Q: How does a nanobody grip helices whose oily side chains lie among charged ones, beside a loop with backbone groups to satisfy? That is the problem on Structural protein 2.

The target sequence: MKKEDFKFDFKALERMEDNGIYFGDLNERDYHSLALFFWACSPKYTLDEILGALIGGLLPVTVAELMEQLVDETKKAIALTAKK

The starting nanobody: QVQLQESGGGLVQAGGSLRLSCAASGQTLRNFIAGWFRQAPGKEREFVALIENAFGSAYYADSVQGRFTISRDNAETTVYLQMNSLKPEDTAVYYCAAVDLGGRKYSDDNVYWGQGTQVTVSS

Co-folded model of the target and the binder:
Amino acid sequence: MKKEDFKFDFKALERMEDNGIYFGDLNERDYHSLALFFWACSPKYTLDEILGALIGGLLPVTVAELMEQLVDETKKAIALTAKK
Amino acid sequence: QVQLQESGGGLVQAGGSLRLSCAASGQTLRNFIAGWFRQAPGKEREFVALIENAFGSAYYADSVQGRFTISRDNAETTVYLQMNSLKPEDTAVYYCAAVDLGGRKYSDDNVYWGQGTQVTVSS
């Protein structure tokens, strides 16, 4: 698994919602929720592959690193809608 | 959908502190990323801080890192900005902003703004 294959963006959020997971439902203490989150960020890998890597401590990327990507996109989107 | 109202602005001496609040009504901020932007006279609105409500992680502009702390209440209806070691260059109108990440369609309609609260830091 490569770090660059993981991207947390609005497309990943759409994939999460299509599979019944909302942003506010994410929980670091729930391996099922985490597996779906990492899977939504990486359309190249299957859920079974992601779950195996999560349990084995082999994921090349952290929740914090992926969340930073979404936050950066959100900052840009907010800036574009700034009131005049 | 959601309405945002800022409070806590005012006049403070350099080196002082203020705490801003952003109260959400209509719905909670559970599926939002929320935070603060500011606009000084004659300048564009700039990023200050954001908090994501899933894990509670906070993110800051370099100019405020280490001085400002963003937080939220447990009910996820209020976002706070604790501003310490204030400088005259922090003088601006502070705006609460939030992005609805639930049911997102490729549209800019998911961004909400408050009306702003003035912060003035005197030297």

A: It has to cover nonpolar surface without stranding polar groups. Every structure and outcome here is computed, and none is measured. Numbering is sequential along each chain, not an antibody scheme.

Q: Does the first trial, A54P/S57R/G103R, improve recognition of the target?

A: Yes, predicted recognition improves, making this the current lead. In CDR2, Pro54 keeps alanine's contacts with target Phe23 and Leu26, while Arg57 reaches target Ala64, which serine does not. CDR3's Arg103 retains a backbone hydrogen bond to target Glu17. Proline may stiffen its loop, but no substitution can be credited alone.

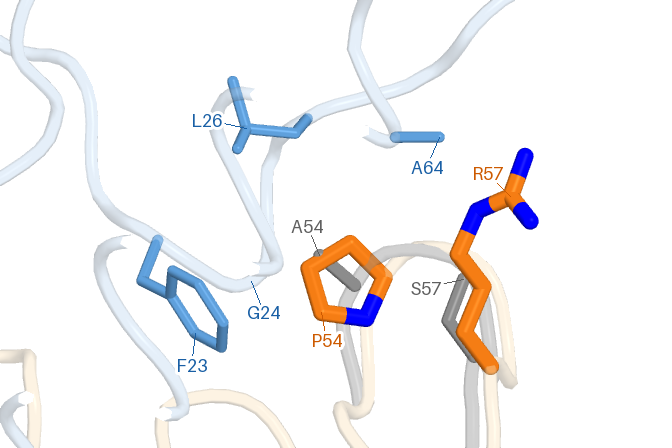
A54P and S57R near target Phe23, Leu26 and Ala64, with old side chains gray, new ones orange and target residues blue. Here and below, any dashes link polar atoms that lie close in one sampled model; the description keeps to bonds found in a majority of the models.

Q: Claim: P54G/R103G/N110S binds better than the current lead. Agree or disagree?

A: Disagree; it is predicted to bind worse. Gly54 only grazes proline's partners, Gly103 leaves target Glu17, and CDR1's Arg30 and Asn31 lose their hydrogen bonds to the target's Gly24 backbone. Position 110 makes no lasting contact either way.

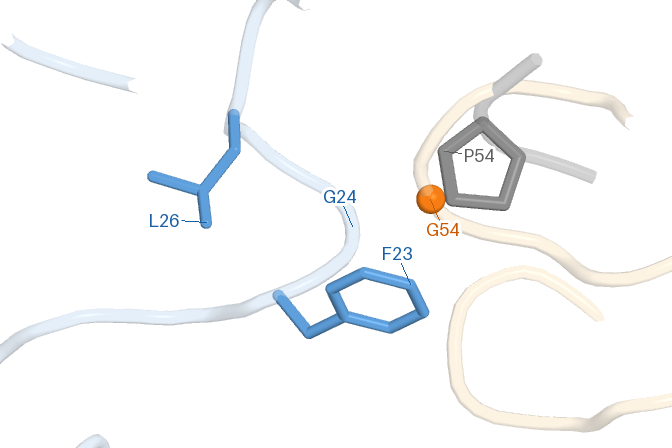
P54G beside target Phe23, Gly24 and Leu26.

Q: Would I regret ordering E52D/R103G?

A: Probably; modelled binding gets worse. The shorter Asp52 still meets target Met67, but Gly103 loses the bond to target Glu17, and binder Ile33 slips off target Val71. Either substitution could be responsible.

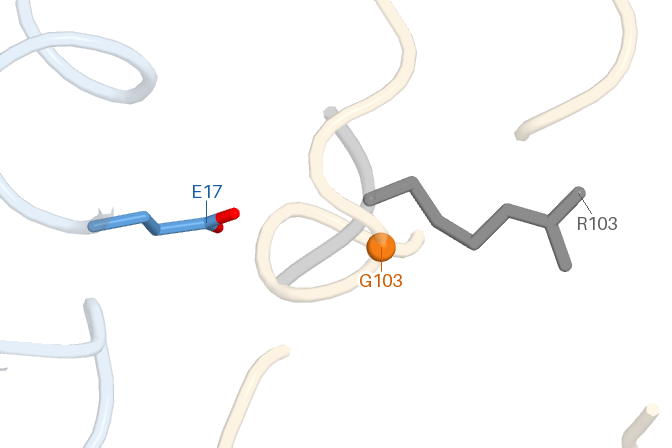
R103G beside target Glu17.

Q: Determine whether binding rises after I33Q/L101E/R103N.

A: No, predicted binding falls sharply. Binder Ile33 and Leu101 together cover target Phe10, Leu13, Phe23, Leu70, Val71 and Thr74. Gln33 keeps only Thr74, Glu101 only Phe23, and Asn103 disengages. Polar side chains probably pay to shed water against this greasy patch and get little back.

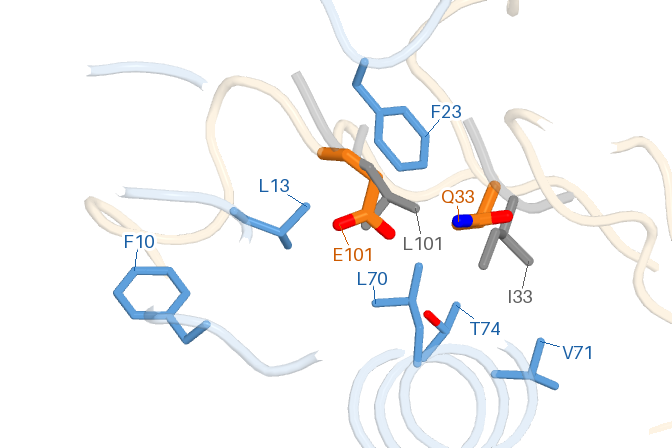
L101E and I33Q among target Phe10, Leu13, Phe23, Leu70 and Thr74.

Q: Does F32V/L50I/A97V give better recognition?

A: No, computed recognition worsens. Ile50 adds target Val71 to its Lys75 contact, and Val97 stays on target Ile78. However, Val32 gives up a faint touch on target Phe23, binder Arg30 leaves target Gly24, and binder Ile33 loses Val71. The new branched side chains may displace their neighbours.

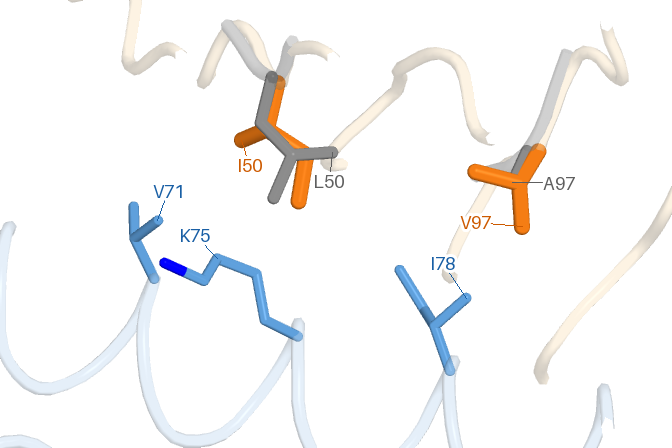
L50I and A97V with target Val71, Lys75 and Ile78.

Q: Claim: R30K/N53D/P54F is a better binder than the current lead. Agreed?

A: No; it is expected to bind far worse. Lys30 lacks arginine's hydrogen bond to target Gly24 and salt bridge to Asp25, while Asp53 only brushes Gly24. Phe54 trades target Leu26 for Phe8, and binder Ile33 loses target Phe23 and Val71, suggesting a shifted fit.

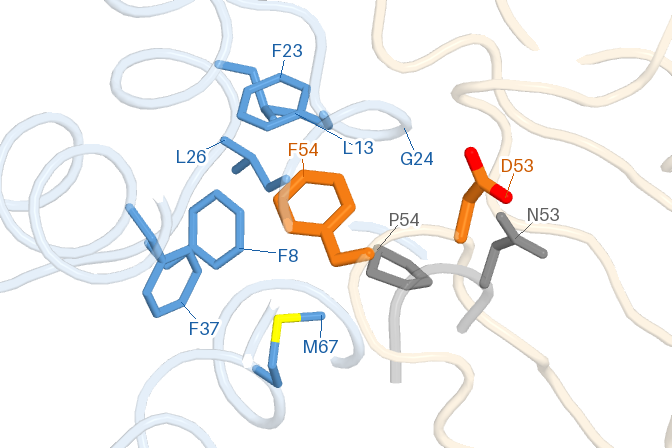
P54F and N53D near target Phe8, Phe23, Gly24 and Leu26.

Q: Is N31I/I33G/L101D an order I'd regret?

A: Probably; predicted binding is much worse. The variant cannot be placed reliably, so its contacts are unknown. In the current lead, Asn31 bonds to target Gly24, while Ile33 and Leu101 supply nonpolar bulk that glycine and aspartate lack.

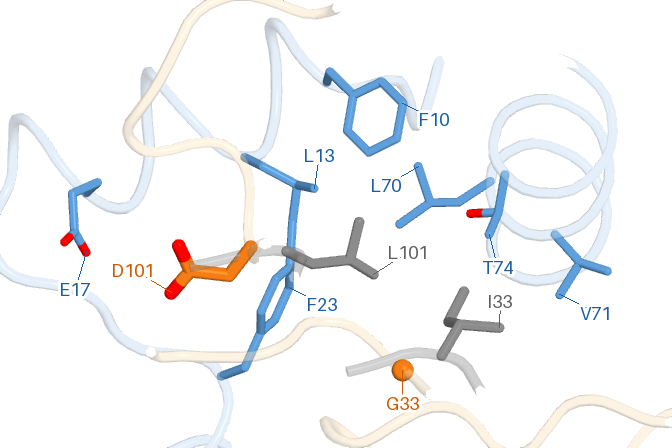
L101D and I33G with target Leu13, Phe23, Leu70 and Val71.

Q: Does binding rise after A97Y/L101D?

A: No, it drops steeply in the prediction. Tyr97 reaches target Thr74 as well as Ile78, but Asp101 loses target Phe10, Leu13 and Leu70, keeping only Phe23. Binder Arg30 also leaves target Gly24. A carboxylate again seems ill-suited to this patch, though tyrosine's bulk may contribute.

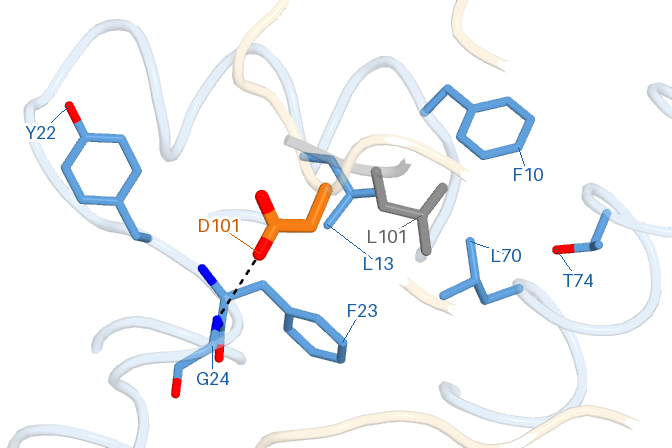
L101D among target Phe10, Leu13, Phe23 and Leu70.

Q: Does R30H/V99P confer improved recognition?

A: No, modelled recognition worsens. His30 keeps the bond to target Gly24, but the salt bridge to Asp25 becomes a hydrogen bond. Pro99, like valine, touches target Thr74 and Ile78, yet binder Ile33 and Leu50 lose target Val71 and Lys75, respectively. Lost charge or a constrained CDR3 could explain the decline.

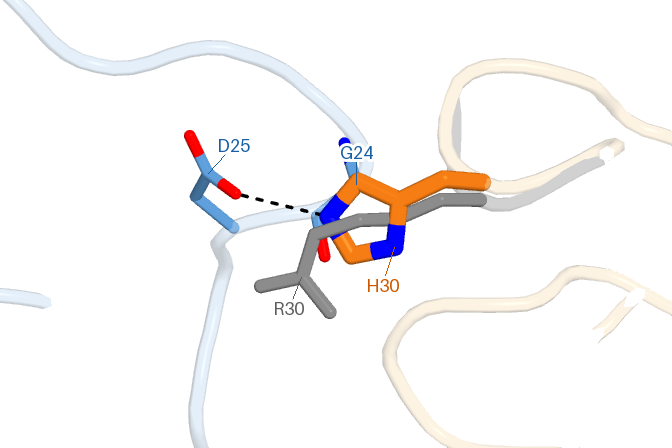
R30H beside target Gly24 and Asp25.

Q: Claim: P54R/A97G beats the current lead. Agree or disagree?

A: Disagree; computed binding is far weaker. Arg54 keeps proline's partners and adds a hydrogen bond to the target's Gly24 backbone, but Gly97 loses target Ile78, and binder Ile33, Leu50 and Phe55 shed contacts. The new bond apparently cannot offset looser packing.

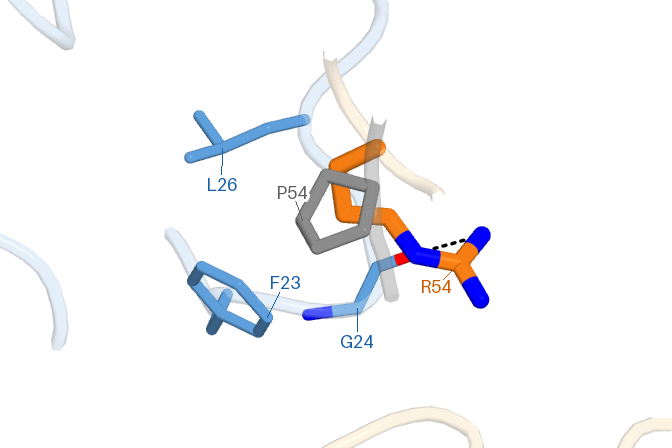
P54R beside target Phe23, Gly24 and Leu26.

Q: Would I be sorry to order E52D/P54G/F55G?

A: Probably; binding is predicted to be far worse, and no dependable arrangement emerges. In the current lead, Phe55 spans target Leu26, Asn27, Glu28, Val63 and Met67. Removing that ring while loosening CDR2 with glycines plausibly costs an anchor.

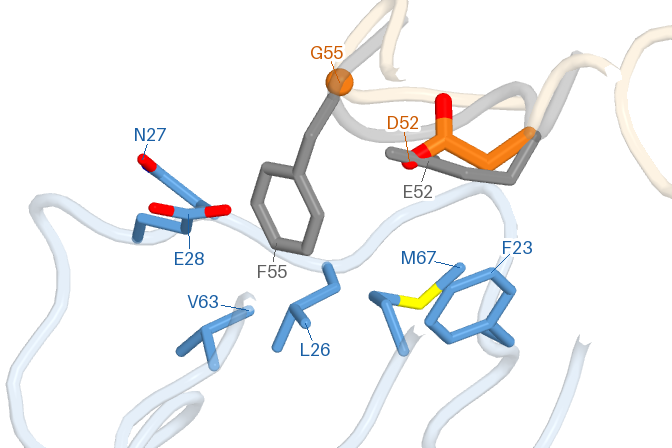
F55G and E52D with target Leu26, Glu28, Val63 and Met67.

Q: Determine whether N53G/R103G/R104G raises binding.

A: Yes, predicted binding rises, and this becomes the current lead. Gly104 swaps arginine's salt bridge to target Asp18 for a backbone-to-backbone hydrogen bond with Glu14. Gly103 only skims target Glu17, and position 53 still has no stable partner. Binder Leu50 and Glu52 gain target Val71, and binder Phe37 gains target Ala79, although Val99 loses target Thr74. Glycine may let the loops settle differently.

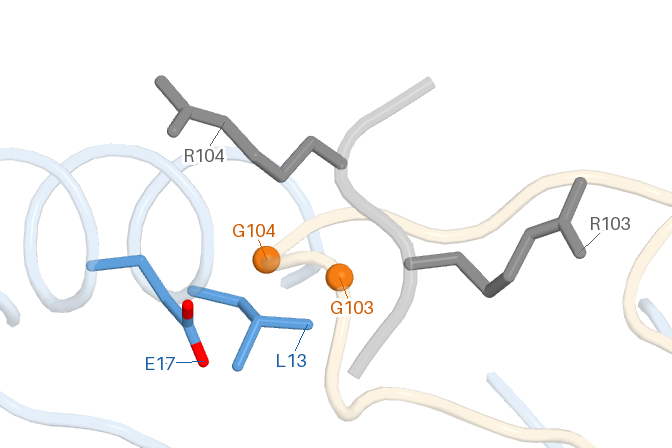
R104G and R103G near target Leu13 and Glu17, with the old binder laid onto the new pose.

Q: Does V99A/K105Y improve recognition?

A: Yes, computed recognition improves, so both substitutions join the current lead. Ala99 keeps valine's contact with target Ile78. Tyr105 only brushes target Leu13 and Glu14, whereas lysine rests against Glu14. These contacts don't explain the gain.

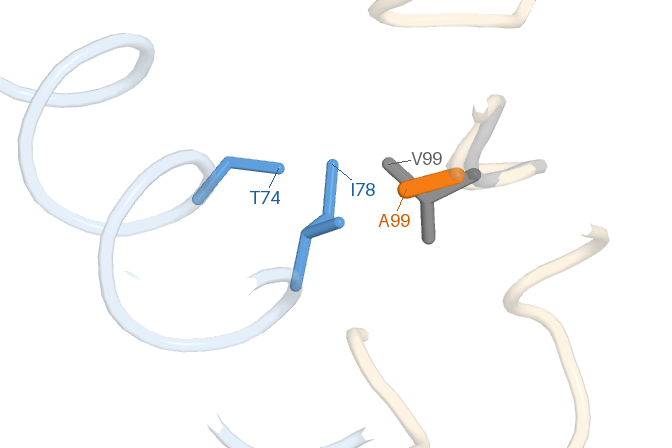
V99A beside target Thr74 and Ile78.

Q: Claim: L50Y/E52F/A97L binds better than the current lead. Do you agree?

A: I disagree; it is modelled as far worse, with no trustworthy placement. Binder Leu50 and Glu52 already lie against the target helix at Met67, Val71 and Lys75, and Ala97 sits near target Ile78. The bulkier set may not fit.

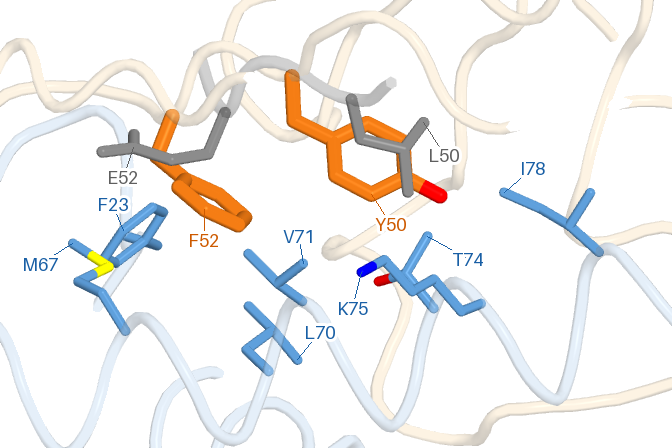
L50Y and E52F along target Met67, Val71 and Lys75.

Q: Is R30K/E52Q/Y105S something I'd regret ordering?

A: Probably; expected binding gets much worse. Lys30 forms a salt bridge with target Asp25 but loses the bond to Gly24's backbone. Gln52 keeps target Met67 without Val71, and Ser105 merely grazes target Phe10. Binder Ile33 also leaves target Phe23 and Val71, which may outweigh the new charge pair.

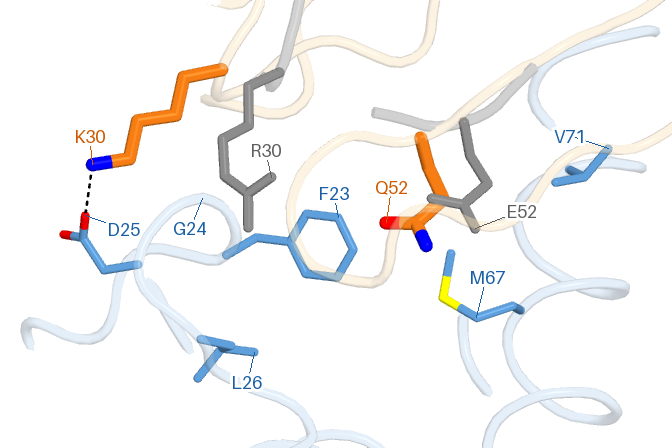
R30K and E52Q with target Gly24, Asp25, Met67 and Val71.

Q: Does binding go up with E52D/P54D/F55Q?

A: No, it is predicted to fall. Asp52 loses target Val71. Asp54 exchanges target Phe23 and Leu26 for Met67 and sits near Glu28, where like charges probably repel. Gln55 hydrogen-bonds to that glutamate but gives up the ring's broad packing.

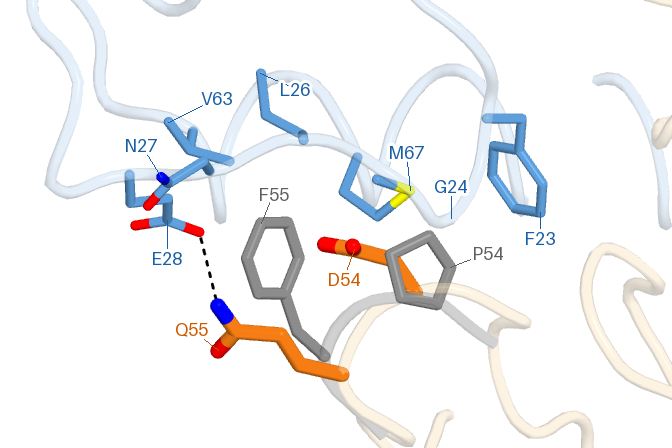
P54D and F55Q near target Phe23, Leu26, Glu28 and Met67.

Q: Does P54G/Y106M confer better recognition?

A: No, predicted recognition worsens. Gly54 scarcely reaches target Phe23 and Leu26. Met106 preserves tyrosine's packing against target Phe10 and Ala77 but loses its hydrogen bond to Ala77's backbone. Either loss could matter.

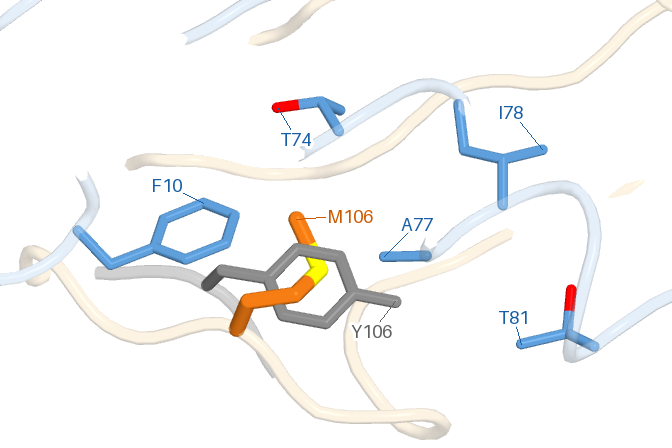
Y106M near target Phe10, Ala77 and Thr81.

Q: Which design comes out best overall?

A: The current lead, carrying N53G/A54P/S57R/V99A/R104G/K105Y, with position 103 back to glycine. It is predicted to bind far better than the start, through a confidently modelled interface.

Its sequence: QVQLQESGGGLVQAGGSLRLSCAASGQTLRNFIAGWFRQAPGKEREFVALIEGPFGRAYYADSVQGRFTISRDNAETTVYLQMNSLKPEDTAVYYCAAADLGGGYYSDDNVYWGQGTQVTVSS

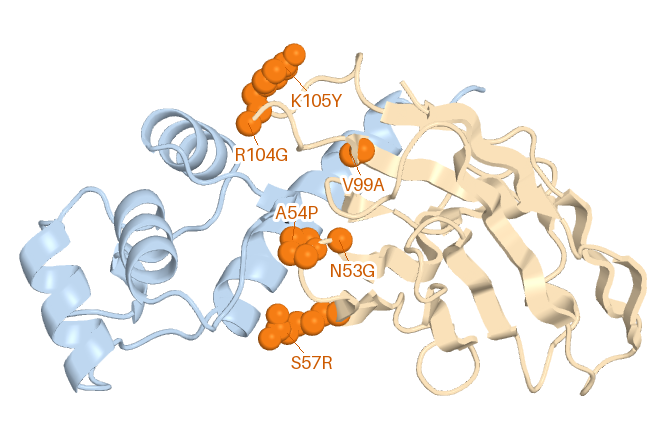
The final complex, with the target pale blue, the binder pale orange and side chains that differ from the start as orange spheres.

Q: What does this target want from a binder?

A: The predictions favor a nonpolar centre: Ile33 and Leu101 around target Phe23, compact Pro54 against target Phe23 and Leu26, and aromatic Phe55 between target Leu26 and Met67. The binder's Phe37, Ala99, Val111 and Trp113 cover target Ile78.

Around that centre, they favor hydrogen bonds to the target's backbone: Arg30 and Asn31 to Gly24, Tyr106 to Ala77. Binder Arg57 pairs with target Glu28, and glutamate at 52 reaches target Met67 and Val71.

They disfavor acids at 101, a polar or absent side chain at 33 or 55, glycine, charge or bulk at 54, and collective enlargement of 50, 52 and 97. Every trial combines substitutions, so each positional preference remains an inference.